# Interface Mutations in a Minibinder for an ArsR Family Transcriptional Regulator

The starting design was an 83-residue helical minibinder, placed with its first and third helices against an ArsR family transcriptional regulator. All structures and effects on binding described here were computed, and none was measured.

Target sequence: MAIKDRLNAIETIEAISNAPEVKKYVEAHLKTKDAKKIMRECETPRTRSHLQAHFNFNSGPALDYHLKPLREADLLRQKIEEDGTILFEWSNLFRRLPKSIIKTILLDGK

Starting binder sequence: SLPPKEKAMLIDEALEYGFTILKYVIKHPDKDPDDLKYKLRKAKAILNRIAKELENDDNPHIKDGVEQLKEHADVVEEVEKEL

A model of the two together, with the target as the first chain:
Amino acid sequence: MAIKDRLNAIETIEAISNAPEVKKYVEAHLKTKDAKKIMRECETPRTRSHLQAHFNFNSGPALDYHLKPLREADLLRQKIEEDGTILFEWSNLFRRLPKSIIKTILLDGK
Amino acid sequence: SLPPKEKAMLIDEALEYGFTILKYVIKHPDKDPDDLKYKLRKAKAILNRIAKELENDDNPHIKDGVEQLKEHADVVEEVEKEL
């Protein structure tokens, strides 16, 4: 087993071992329907313009009001591309959660 | 001229600063209105200056960022008027 495969296996085991505590943390920071909807939309990397239009926010600061807490909690991350694109996507913390837990957390935002 | 990524970073830093000032003003309604207005005017000036520096860039991602800067500056101005 290559070193990369062993590191991936260790990270998977640690994520499973800590899932209840991480689930509680994530739930504490994903209370509102808007936060959950943003997380669902950002499974695919999204621009500010996409998110603002998709959720029909009145202004960029209105969008930022919703994005900032998610970024501060390390649920979303920002990525700036070489071509000047600014994207928002799931953090490593959130992406490594088991898919069943992600579905449970985001389902209540219907 | 700067690479597109560095222009986007400058845009992002300005947007972050503007939002930080807006959040501060909203969270401190008991502060001296003249001090709050000064912070808002400074934030507006920075947002508009960077938007002006980049307004002729043909890159669509930078153009989108400039529009965001202008929109943030407009909100900063609206909040100042409410003080």

The beginning of helix 1, together with binder N59 and H61, met a hairpin formed by target residues Q78 to I86. Farther along, helices 1 and 3 lay against a helical surface that included target R48, Q52, P61 and K68. Each mutation below was made in the binder and compared with the running best, initially the starting design.

## Helix 1 and the target hairpin

With P4T, the binder was predicted to grip the target far worse. Binder P4 had rested against target D83 at the hairpin's turn, whereas the mutant could not be placed with confidence. Proline's rigid ring often suits the start of a helix, and threonine may have positioned this end less well.

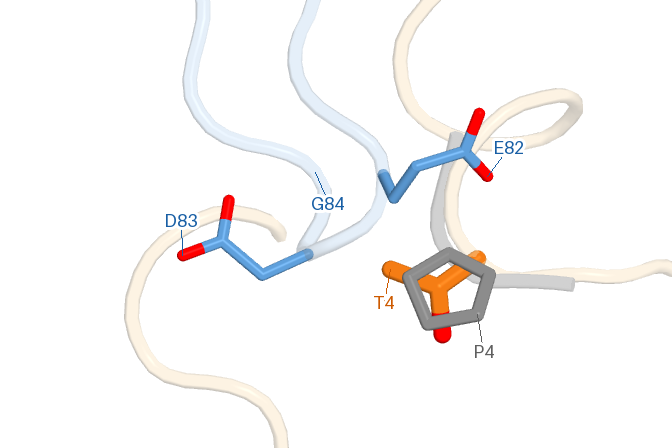
Binder P4T, overlaid on the earlier pose near target E82, D83 and G84, with the old side chain gray, the new one orange and target residues blue. Here and below, any dashes link polar atoms that lie close in one sampled model; the text counts only contacts that most of the models share.

Carrying D12Q, the binder was expected to bind worse than the running best. Glutamine kept the aspartate's hydrogen bond to target Q78 and added packing against Q78 and I86, so the contacts did not explain the decline. The lost negative charge may have mattered near the target's arginines.

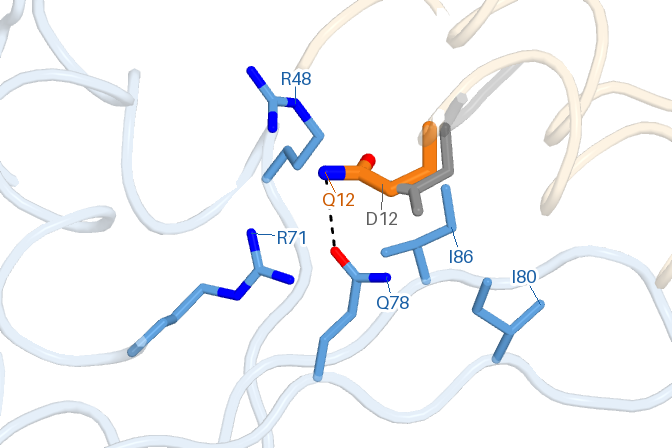
Binder D12Q with target R48, R71, Q78, I80 and I86.

K5Q greatly weakened predicted binding. Binder K5 had lain along target I80, E81 and E82, joining E82 through a backbone hydrogen bond and a salt bridge. The mutant had no reliable placement. Glutamine has the same backbone groups but no charge, which points to the salt bridge or lysine's reach as the likely loss.

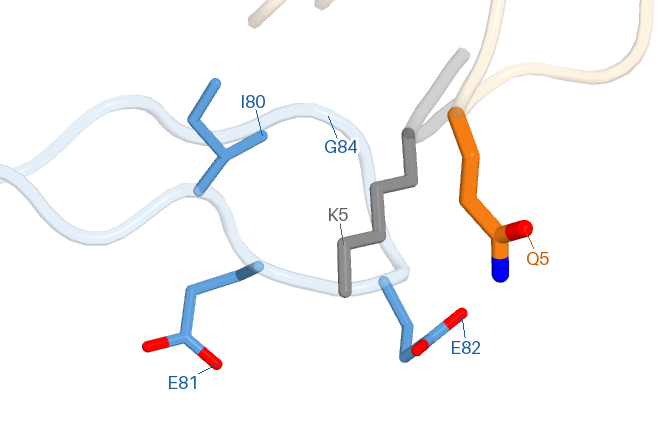
Binder K5Q, overlaid on the earlier pose beside target I80, E81, E82 and G84.

## Helix 3 between the hairpin and the target helices

Predicted affinity for the Q68Y mutant went down. Binder Q68 had packed against target R48 and hydrogen-bonded to target Q52. Tyrosine stayed against R48 and bonded instead to target D64 and the backbone of target G60, while binder L15 lost contact with R48. The bulky ring's new partners apparently did not make up for Q52.

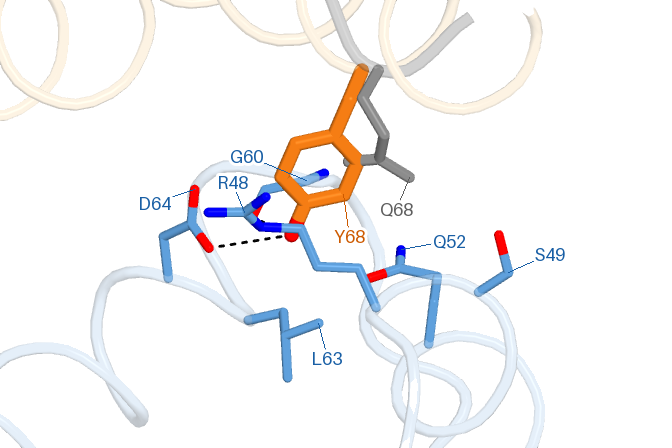
Binder Q68Y with target R48, Q52, G60 and D64.

Following G65N, the binder was expected to hold the target far more tightly. Glycine had made no lasting contact, but asparagine hydrogen-bonded to the backbone of target G84 and packed against target I86. Binder D12 also gained contact with target I80, although binder L15 left target R48. The small amide plausibly filled a vacant space and tied helix 3 to the hairpin. This mutant became the running best.

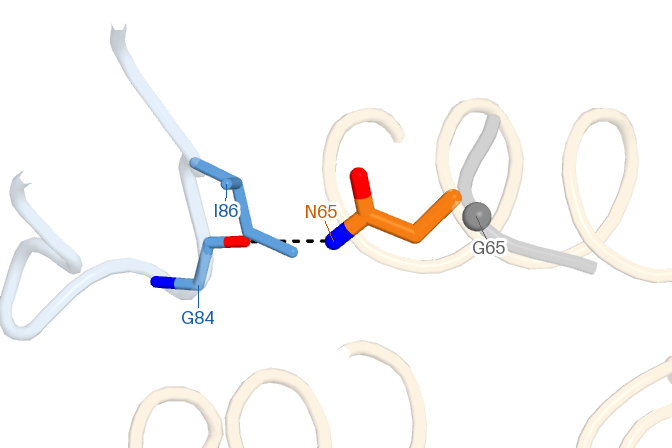
Binder G65N with target G84 and I86.

With Q68D, the modelled grip was far worse. Aspartate remained against target R48 but lost the hydrogen bond to target Q52, and formed no salt bridge despite its charge. Tyrosine had lost the same bond, suggesting that glutamine's length and amide were suited to reaching Q52.

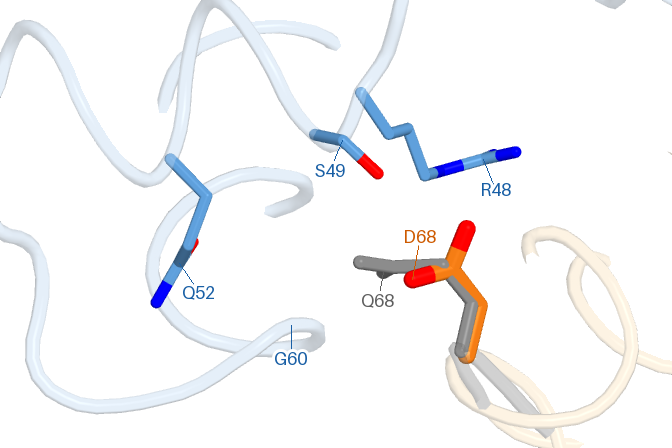
Binder Q68D with target R48, S49, Q52 and G60.

Carrying D64N, the binder was predicted to bind worse than the running best. Both aspartate and asparagine hydrogen-bonded to target S49, so the contacts offered no explanation. A charged carboxylate may simply accept that bond more strongly than a neutral amide.

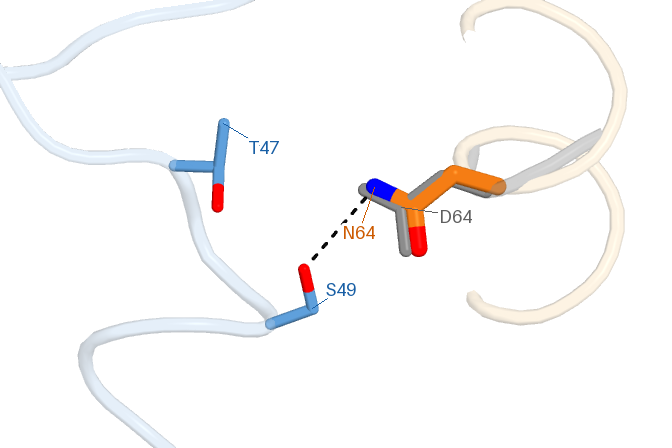
Binder D64N with target T47 and S49.

## Along the contact face of helix 1

M9E had essentially no effect on predicted binding and was not retained. Glutamate packed against target I80 as methionine had. Its methylene groups presumably supplied enough nonpolar surface, with the charge left exposed to solvent.

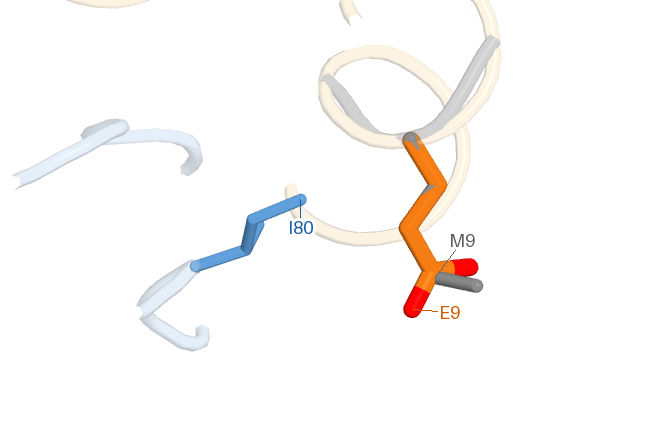
Binder M9E with target I80.

Predicted affinity for the A8E mutant fell sharply. Binder A8 had nestled against target G84 and I86, and with glutamate no trustworthy arrangement of the complex emerged. A space that suited a methyl group probably could not accommodate a longer, charged side chain.

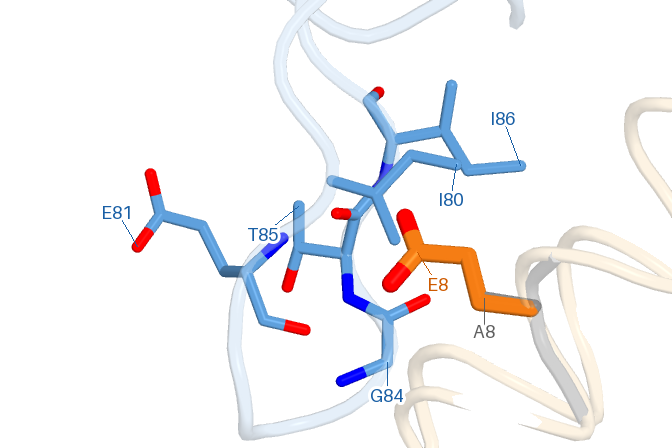
Binder A8E, overlaid on the earlier pose beside target I80, G84, T85 and I86.

Following E16D, the binder was expected to bind about as tightly as the running best. Glutamate had formed salt bridges with target K68 and R71. The shorter aspartate kept only K68, while binder F19 gained contact with target P61. Pairing with R71 thus seemed dispensable here, and the mutation was not carried forward.

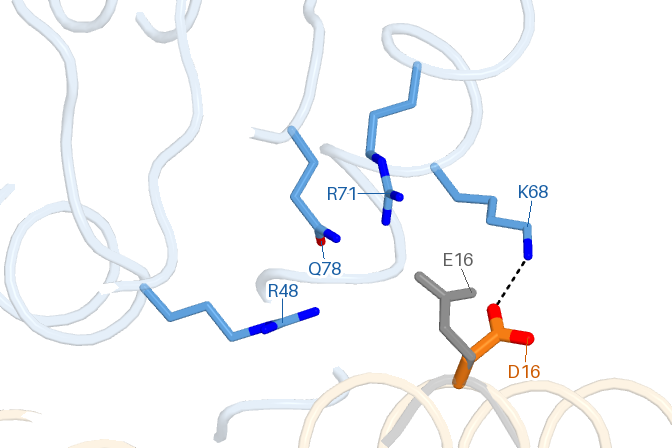
Binder E16D with target K68 and R71.

## The binder's loop and the start of helix 3

With H61N, the predicted grip was about the same, and the running best stood. Binder H61 had hydrogen-bonded to target D83 and T85 while packing along D83, G84 and T85. Asparagine bonded to T85 and the D83 backbone and still touched G84 and T85, so its amide appeared to substitute adequately for the ring.

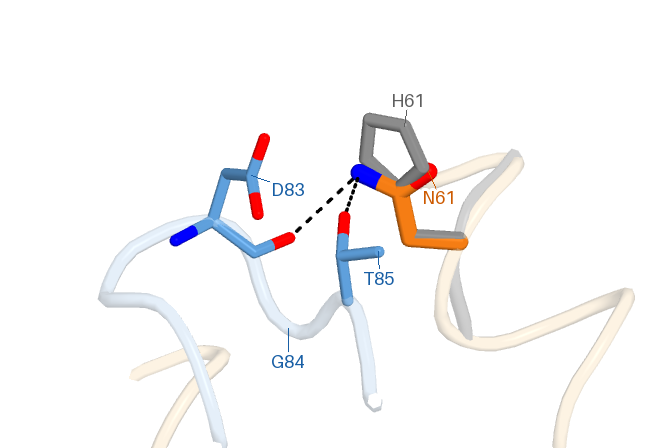
Binder H61N with target D83, G84 and T85.

Carrying H61L, the binder was predicted to bind far worse than the running best, and its position on the target became uncertain. Leucine resembles asparagine in size, but its side chain cannot hydrogen-bond to target D83 or T85. Together, these mutants suggested that polar bonding mattered more here than the ring.

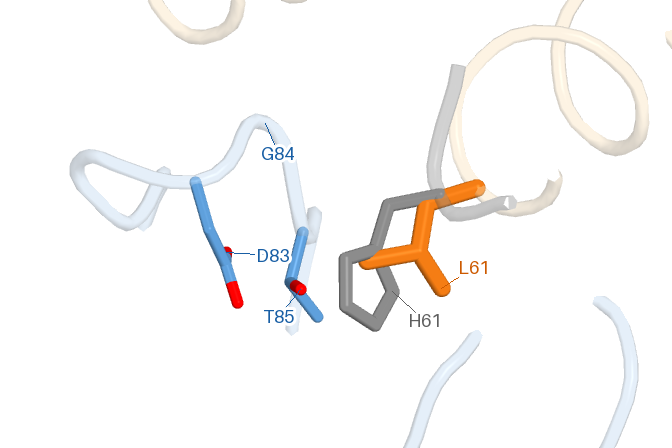
Binder H61L, shown with target D83, G84 and T85.

N59K greatly weakened predicted binding. Binder N59 had hydrogen-bonded to the backbone of target D83, whereas lysine found no steady partner, even with that acid nearby. Binder H61 also lost its bond to D83, and binder K5 and D12 lost contact with target I80. The short amide probably helped seat the whole hairpin.

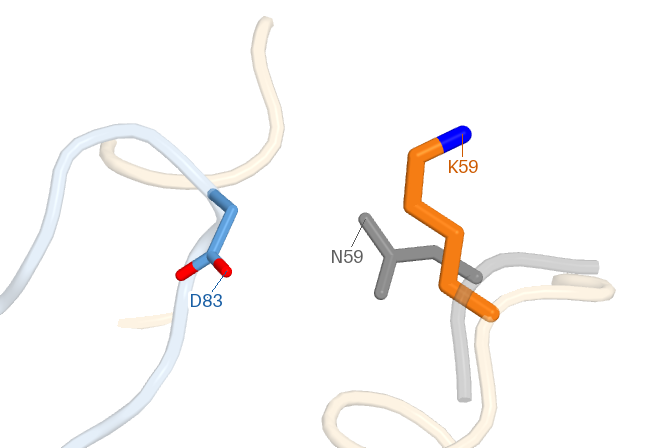
Binder N59K with target D83.

## The target's helical surface

Predicted affinity for the L22E mutant dropped steeply. Glutamate still touched target P61, as leucine had, but binder H72 lost its packing against target G60 and its hydrogen bond to target D64. A charge beside the nonpolar proline, and near the acidic target D64, may have unsettled this patch.

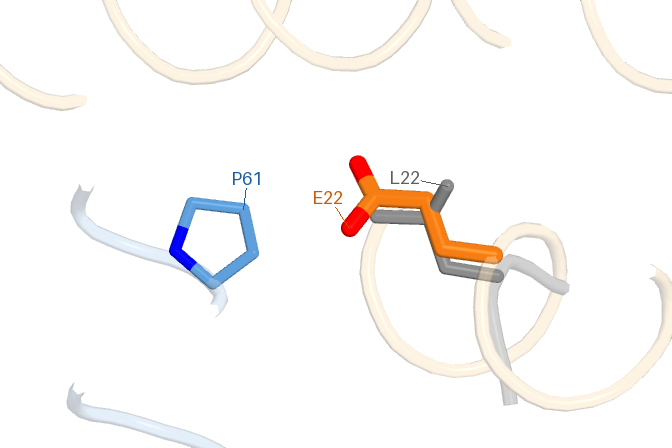
Binder L22E with target P61.

Following E71D, the binder was expected to hold the target more tightly. Aspartate preserved glutamate's hydrogen bonds to target Q52 and the G60 backbone, along with its packing against target S59. Binder F19 gained contact with target P61, but this had also occurred with E16D without benefit, so the contacts did not fully explain the gain. A shorter side chain may have made the same bonds with less loss of flexibility. This mutant became the running best.

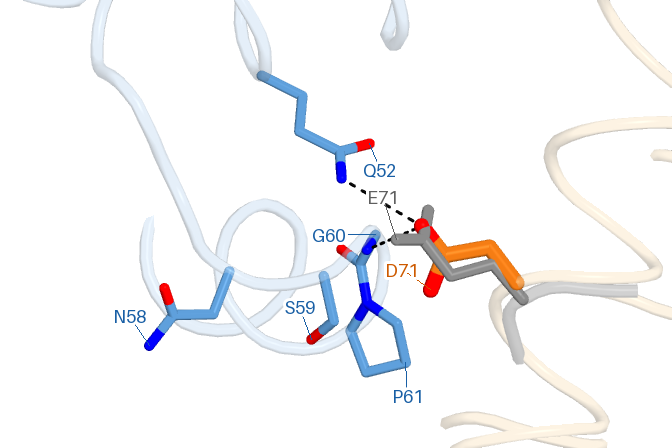
Binder E71D with target Q52, S59, G60 and P61.

With E16D, now added to the design containing E71D, the predicted grip was about the same. This time aspartate matched glutamate's salt bridges to target K68 and R71. Either acid appeared to suit these long, flexible basic partners, and binder E16 was kept.

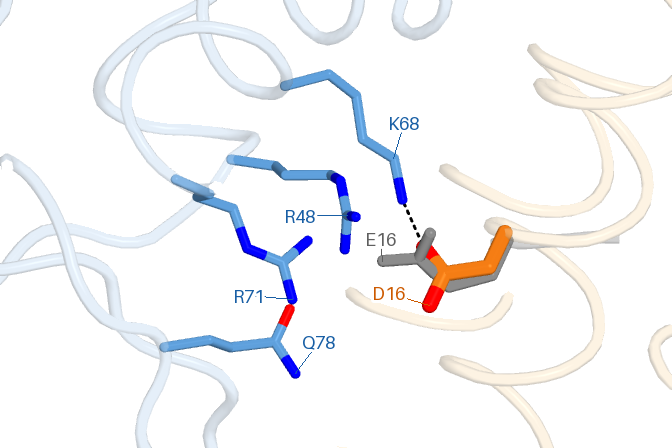
Binder E16D in the E71D background, with target K68 and R71.

## What the target favors in a binder

The best design overall was G65N+E71D, which had a confidently modelled interface and was predicted to bind far better than the starting design.

Final binder sequence: SLPPKEKAMLIDEALEYGFTILKYVIKHPDKDPDDLKYKLRKAKAILNRIAKELENDDNPHIKDNVEQLKDHADVVEEVEKEL

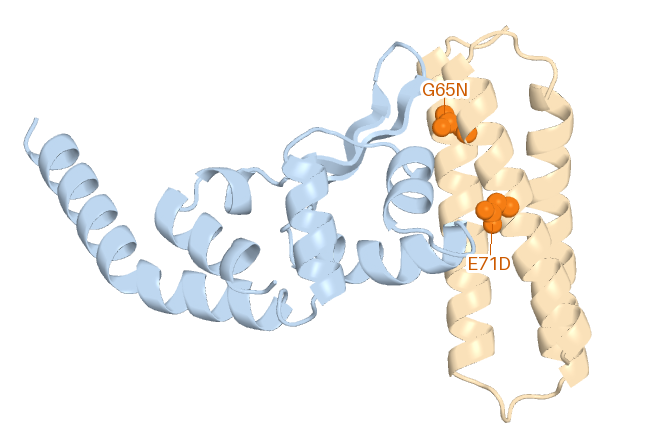
The final complex, with the target pale blue, the binder pale orange and the G65N and E71D side chains as orange spheres.

At the target hairpin, the predictions favored close fit and precise polar contacts. On binder helix 1, this meant proline at 4, lysine at 5 opposite target E82, a small alanine at 8 and aspartate at 12. The hairpin's backbone was well served by asparagines at binder 59 and 65, and its turn by histidine or asparagine at binder 61. Binder 9 accepted methionine or glutamate.

On the helical surface, the predictions favored aspartate at binder 64 for target S49, and glutamine at binder 68 with aspartate at binder 71 for target Q52. Either acid served at binder 16, opposite target K68 and R71. Target P61 was best met by nonpolar leucine at binder 22, alongside binder F19, H72 and V75, which were not varied.

The changes to avoid, according to the predictions, were glutamate at binder 8 or 22, removal of the charge at 5, 12 or 64, threonine at 4, lysine at 59, leucine at 61, and replacements at 68 that gave up the bond to target Q52. Added contacts alone did not guarantee better predicted binding, which rose when a small polar side chain reached an unused backbone group or a shorter one kept the existing bonds.